Substitutions in a minibinder against the collagen alpha-1(V) laminin G-like domain

The target was the laminin G-like domain of the rat collagen alpha-1(V) chain.

Target sequence: DVAYRVSKDAQLSMPTKQLYPESDFPEDFSILTTVKAKKGSQAFLVSVYNEQGIQQLGLELGRSPVFLYEDHTGKPGPEEYPLFPGINLSDGKWHRIAISVYKKNVTLILDCKKKITKFLNRGDHPIIDVNGIIMFGSRILDDEIFEGDIQQLLFVSDHRAAYDYCEHYSPDC

Starting binder sequence: GLFNIFFSDDFIFIVLIDDDGNAALARKPILPNGELDLSKPPAREPGEIEAILREAEEYVDPRVPSGRRAREYLERAR

Co-folded model of the target and the binder:
């Protein structure tokens, strides 16, 4: 199989700048990912930290997934991170998960069918720092590590890409 | 622009497309300790990109077309 089996000993990370060598992080964007999370797990699939080591972006998979987003002014704070209750992404099955971030909305599109939009209380010109690190399957100082398989992770500087995942971007539809 | 990462047991495969449509491609080995080998910059020259794609084809399970998918993605991006 062509997938990375994430385990407790894996700390896959790199400088975020290597993924954005000549550009800023986009204000509006899509995250597209194909994953199989261990049944019952609750952990971050991806985490982006600023230069000071503060997490600004993350997608926590689990029984109620969390979209962690904090702009350069710290908005939203932890009590306002978008949550997707009733959506179990850690059921041991392969899922295609798309996230569309547009202005003050975040939309989760699950398996190219179910769509849920939540308010994202970020500023009008939010900045995500590319001078830090990006981690796959873990979070700094978090004992919970994503366990499962990751096949694809795609960031697109177009919020509309999330709606085309299964038609255009999926590795094996 | 975009970045697209395909994952395997022994490496990750990174496709970068900038806003002008220029591509860069990297095959990053995953070391035994789980860290990425970041010593080599992404390839931007067509010959180097093609060499990396051919290297991925040697590693591809015939029933899982990930290497073919990466090539198709680059073709669409152009």
């Amino acid at each position: 199989d062509v997938a990375y089996r994430v385990s407790k000993d894996a700390q896959l990370s790199m400088p975020t700048k290597q993924l954005y060598p000549e550009s800023d992080f986009p204000e509006d964007f899509s995250i597209l990912t194909t994953v199989k999370a261990k049944k019952g797990s609750q952990a971050f699939l991806v985490s982006v930290y600023n230069e000071q080591g503060i997490q600004q972006l993350g997608l926590e998979l689990g029984r109620s997934p969390v979209f962690l987003y904090e702009d350069h002014t710290g908005k939203p704070g932890p009590e306002e991170y978008p949550l997707f209750p009733g959506i179990n992404l850690s059921d041991g099955k392969w899922h295609r998960i798309a996230i569309s971030v547009y202005k003050k909305n975040v939309t989760l599109i699950l398996d190219c069918k179910k769509k849920i939009t939540k308010f994202l209380n970020r500023g009008d010109h939010p900045i995500i720092d590319v001078n830090g690190i990006i981690m796959f399957g873990s979070r700094i100082l978090d004992d919970e590590i994503f366990e499962g398989d990751i096949q694809q992770l795609l960031f697109v500087s177009d919020h509309r890409a999330a709606y085309d995942y299964c038609e255009h971007y999926s590795p094996d539809c | 622009g975009l970045f697209n990462i395909f994952f395997s047991d022994d490496f990750i495969f990174i496709v970068l497309i900038d806003d002008d449509g220029n591509a860069a491609l990297a095959r990053k080995p995953i070391l035994p300790n789980g860290e990425l080998d970041l010593s080599k910059p992404p390839a931007r020259e067509p010959g180097e990109i093609e060499a990396i794609l051919r290297e991925a084809e040697e590693y591809v399970d015939p029933r899982v077309p990930s290497g073919r998918r990466a090539r198709e993605y680059l073709e669409r991006a152009r």

All structures and binding effects were predicted from computer models, and none was measured.

1. L36R, in a binder loop, caused a large predicted loss of binding. Leu36 had packed against target Leu12 and Met14, whereas the arginine candidate could not be placed reliably on the target. This nonpolar patch probably accommodates a charged side chain poorly. The starting design remained the parent sequence.

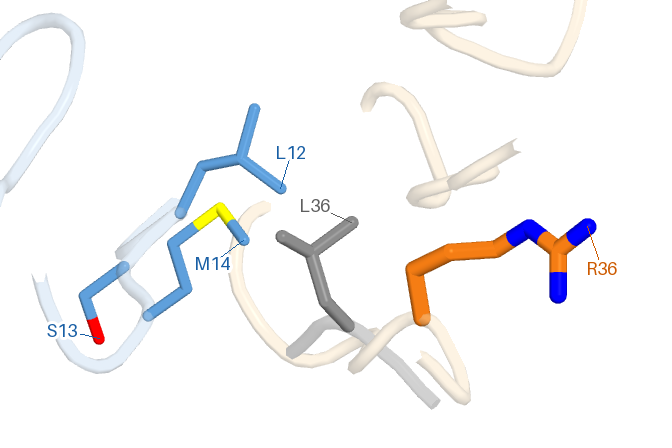
L36R laid onto the parent pose, with the old side chain in gray, the new one in orange and target Leu12, Ser13 and Met14 in blue. Only one of the repeated predictions is pictured each time, with dashes for its possible hydrogen bonds; the discussion ignores those that don't recur across predictions.

2. The loop substitution D9L was predicted to be strongly deleterious and was discarded. Binder Asp9 had only grazed target Ala3, Tyr4 and Arg5, yet leucine left no dependable binding mode. Such slight contacts do not explain the loss, although aspartate may have supported the loop's shape or complemented the charge of Arg5.

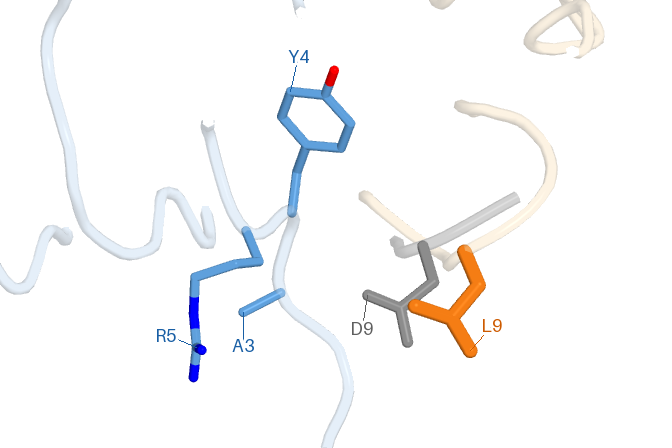
D9L laid onto the parent pose, beside target Ala3, Tyr4 and Arg5.

3. With F7S, in the binder's first strand, predicted binding was much weaker. Phe7 had formed backbone hydrogen bonds with target Ala3 and Gln151 while packing among Tyr4, Leu12, Phe136, Ile150, Gln152 and Leu153. Serine gave no reliable complex, presumably because a small polar group cannot fill this largely hydrophobic site. Phe7 was retained.

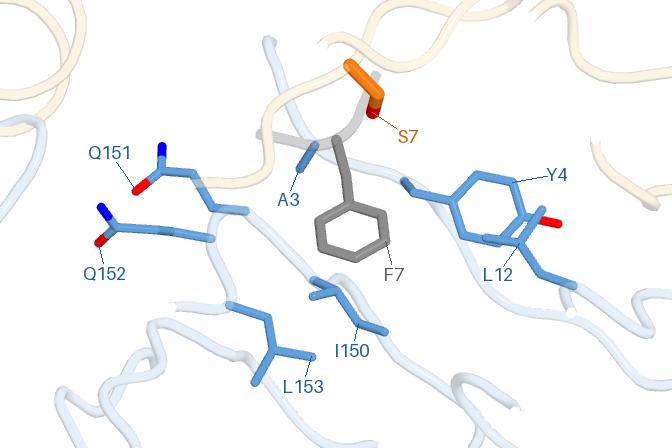
F7S laid onto the parent pose, among target residues including Tyr4, Leu12, Ile150 and Leu153.

4. E35R produced a predicted gain and entered the parent sequence. Binder Glu35, in a loop, had made no consistent target contact. Arginine, a long hydrogen-bond donor, both bonded to and lay against target Gln11, and binder Gly34 gained a backbone hydrogen bond to the same residue. These additions apparently outweighed the lost packing of binder Tyr73 against target Tyr169.

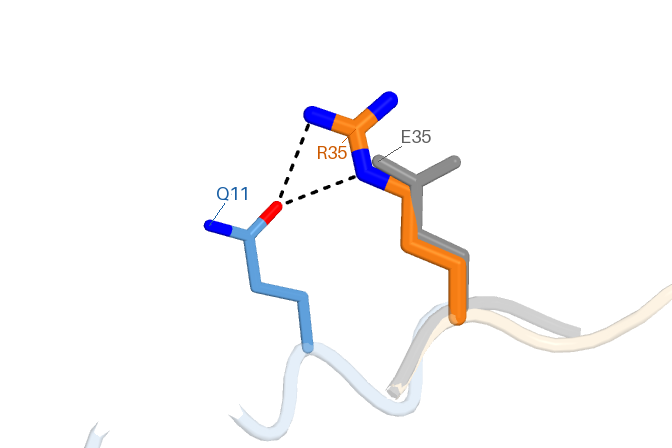
E35R shown with target Gln11.

5. K28F, in the third strand, was predicted to be neutral and was not kept. Binder Lys28 had only brushed target Gln18, while phenylalanine rested against Met14. That nonpolar contact may have been offset elsewhere: binder Asn4 lost its hydrogen bond to target Gln152, and binder Phe7 lost its packing there and its backbone bond to target Gln151.

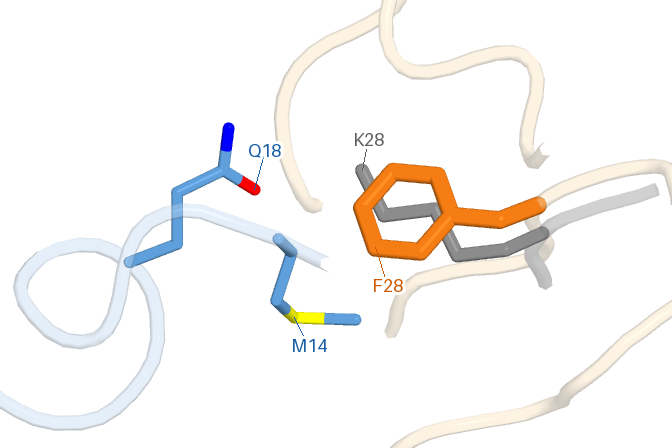
K28F shown with target Met14 and Gln18.

6. Predicted binding was stronger with N4D, which was carried forward. Like asparagine, aspartate at this first-strand position hydrogen-bonded to target Gln152 and packed against Gln152 and Leu154. Elsewhere, binder Pro65 gained contact with target His168. The carboxylate may be the better hydrogen-bond acceptor, but the unchanged local contacts do not establish a cause.

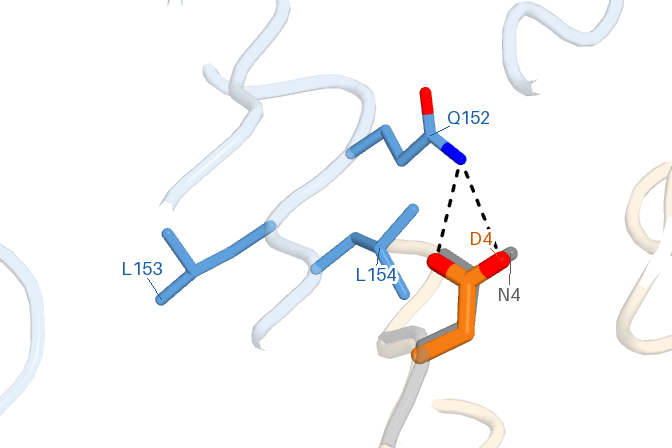
N4D beside target Gln152, Leu153 and Leu154.

7. Y59F, in the first helix, led to a predicted loss and was rejected. Binder Tyr59 had packed against target Val2, whereas phenylalanine held no stable contact, and binder Pro65 also lost its packing against target His168. The tyrosine hydroxyl may have helped to position the ring or its helix.

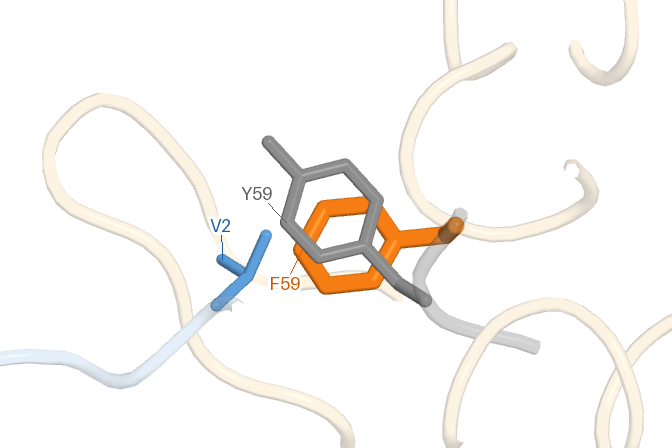
Y59F shown with target Val2.

8. P65E, in the second helix, was predicted to be beneficial and joined the parent sequence. Glutamate preserved proline's packing against target His168 and Tyr169 and added a backbone hydrogen bond with His168. Unlike proline, glutamate has a backbone amide hydrogen and a less constrained main chain, either of which could have allowed the new bond.

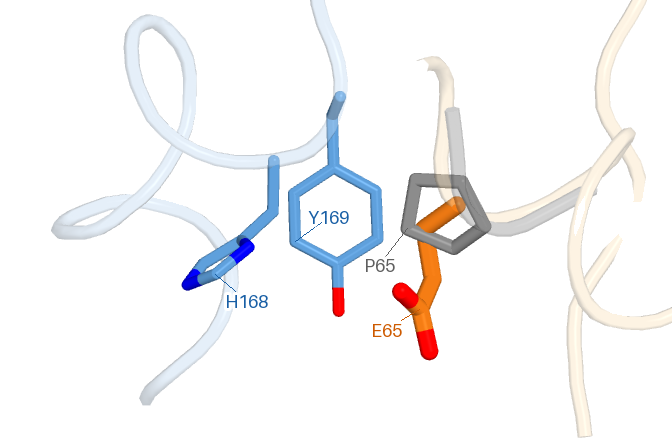
P65E beside target His168 and Tyr169.

9. A56L weakened predicted binding, so alanine stayed. Binder Ala56, in the first helix, had no persistent target contact, and leucine only skimmed target Val2. Binder Val60 gained packing against Val2, but binder Phe7 and Val64 lost theirs against target Gln151 and Pro171, respectively, and the backbone bond between binder Glu65 and target His168 disappeared. The added bulk probably shifted neighboring parts of the interface.

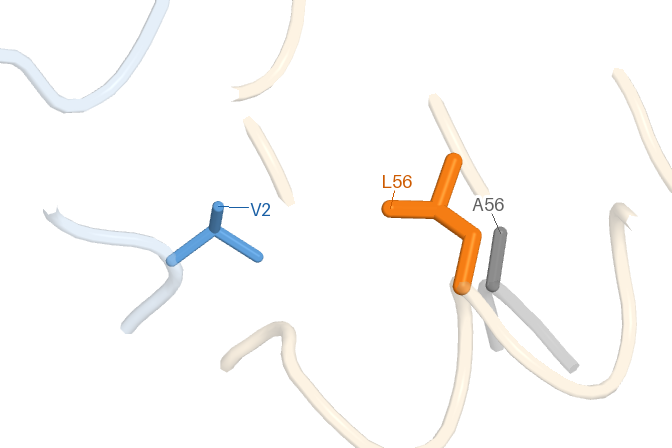
A56L shown with target Val2.

10. A large predicted loss followed E65D, which was discarded. Aspartate kept the charge of binder Glu65 but neither its backbone bond with target His168 nor its packing against His168 and Tyr169. Binder Phe7 and Val64 also lost packing against target Gln151 and Tyr169, respectively. Aspartate, one methylene shorter, may lack the packing surface that both glutamate and proline supplied.

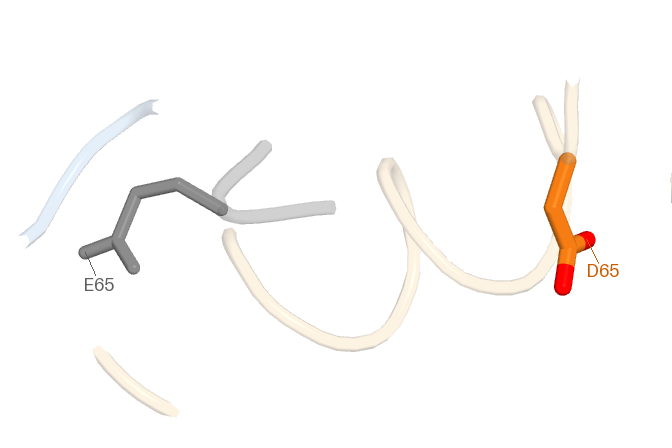
E65D with the parent binder laid onto the new pose and no target residue near enough to draw.

11. K28F, tested again in the updated parent sequence, left predicted binding essentially unchanged. Phenylalanine replaced lysine's marginal contacts with target Met14 and Gln18 by packing against Met14, this time without losses elsewhere. The extra contact therefore seemed to be worth little in itself, and binder Lys28 was retained.

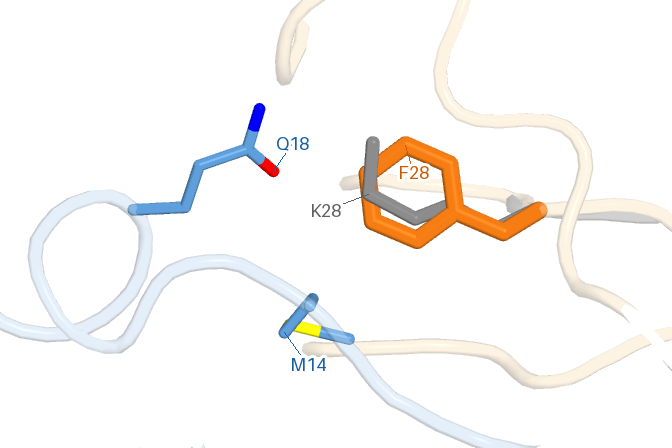
K28F beside target Met14 and Gln18.

12. E58W, in the first helix, was predicted to be neutral and was not adopted. Binder Glu58 had scarcely reached target Val2, and tryptophan found no lasting contact. A large aromatic ring apparently offered nothing at a position so peripheral to the interface.

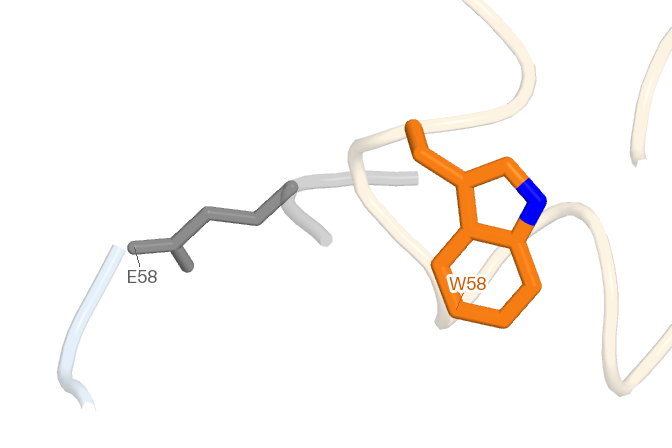
E58W with the parent binder laid onto the new pose and no target residue within drawing range.

13. The loop substitution N33R brought neither a predicted gain nor a loss, and the parent sequence stood. Binder Asn33 had lightly touched target Asp9, while arginine formed a backbone hydrogen bond with target Gln11. That bond did not involve the new side chain and may have added little because binder Gly34 and Arg35 already engaged Gln11.

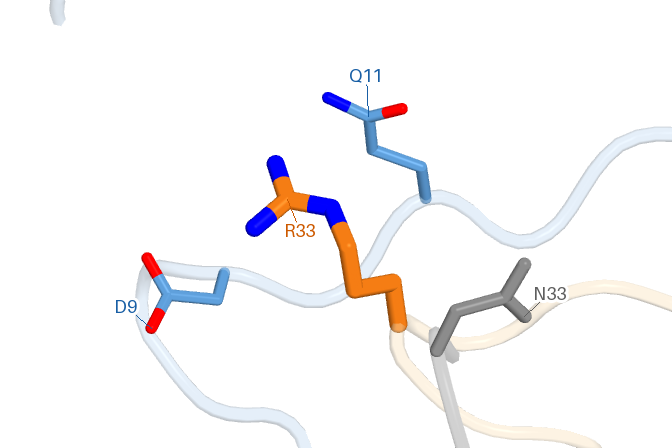
N33R shown with target Asp9 and Gln11.

14. S8L strengthened predicted binding and was incorporated. Binder Ser8, in the loop after the first strand, had made only glancing contacts with target Val2, Ala3 and Tyr4. Leucine packed against Val2, a hydrophobic pairing that plausibly accounts for the gain. Binder Tyr59 gave up its own packing against Val2, and binder Val60 replaced Val64 against target Pro171.

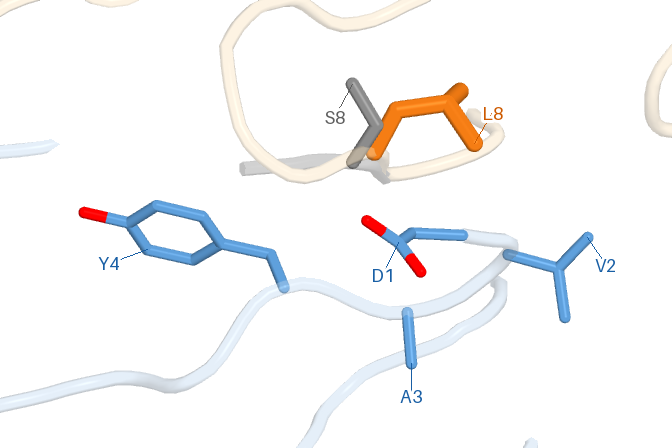
S8L beside target Asp1, Val2, Ala3 and Tyr4.

15. E65Q was predicted to be strongly deleterious and was rejected. Binder Glu65 had packed against target His168 and Tyr169 and bonded to the His168 backbone, but glutamine yielded no trustworthy pose. Their similar size suggests that charge matters for a flexible side chain here. The contacts leave this unresolved, since uncharged proline had also packed at the site.

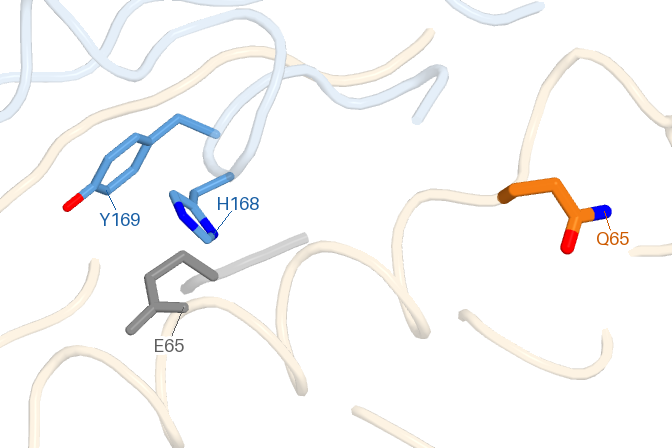
E65Q laid onto the parent pose, beside target His168 and Tyr169.

16. With D9P, predicted binding was about the same, and the substitution was not kept. Proline packed against target Val2, whereas binder Asp9 had faint contacts with target Ala3 and Tyr4. A negative charge was thus dispensable in this parent sequence. Aspartate and proline both suit turns, so loop geometry may better explain the earlier predicted loss with leucine.

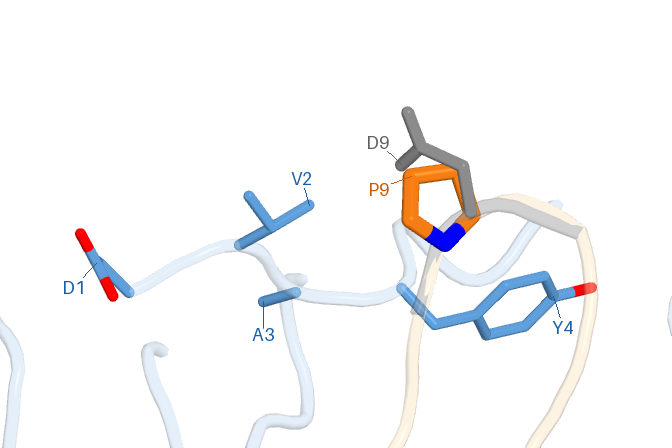
D9P shown with target Asp1, Val2, Ala3 and Tyr4.

The best design was candidate 14, which carried N4D/S8L/E35R/P65E. Its interface was modelled with confidence, and its predicted binding was much stronger than that of the starting design.

Final binder sequence: GLFDIFFLDDFIFIVLIDDDGNAALARKPILPNGRLDLSKPPAREPGEIEAILREAEEYVDPRVESGRRAREYLERAR

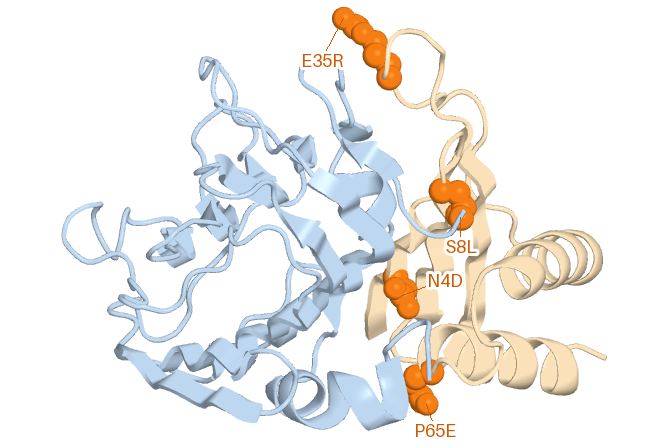
The final complex, with the target in pale blue, the binder in pale orange and the N4D/S8L/E35R/P65E side chains as orange spheres.

Overall, the predictions favored a binder whose first strand paired with the target backbone through Gly1, Phe3, Ile5 and Phe7 and presented hydrophobic side chains, notably the aromatic ring at position 7. Binder Ile14, Leu16, Ile30, Leu36 and Leu38 covered the nonpolar surface formed by target Tyr4, Leu12, Met14 and Leu19, although of these only Leu36 was varied. Around this core, the preferred binder residues were aspartate at position 4 to hydrogen-bond with target Gln152, leucine at 8 against target Val2, arginine at 35 to reach target Gln11, and glutamate at 65 against target His168 and Tyr169. Position 9 accepted turn-compatible aspartate or proline.

The predictions argued most strongly against serine at binder position 7, leucine at 9, arginine at 36, and even the conservative replacement of Glu65 by aspartate or glutamine. They also disfavored enlarging Ala56 to leucine and removing the Tyr59 hydroxyl. Aromatic residues at 28 or 58 and arginine at 33 offered no predicted advantage.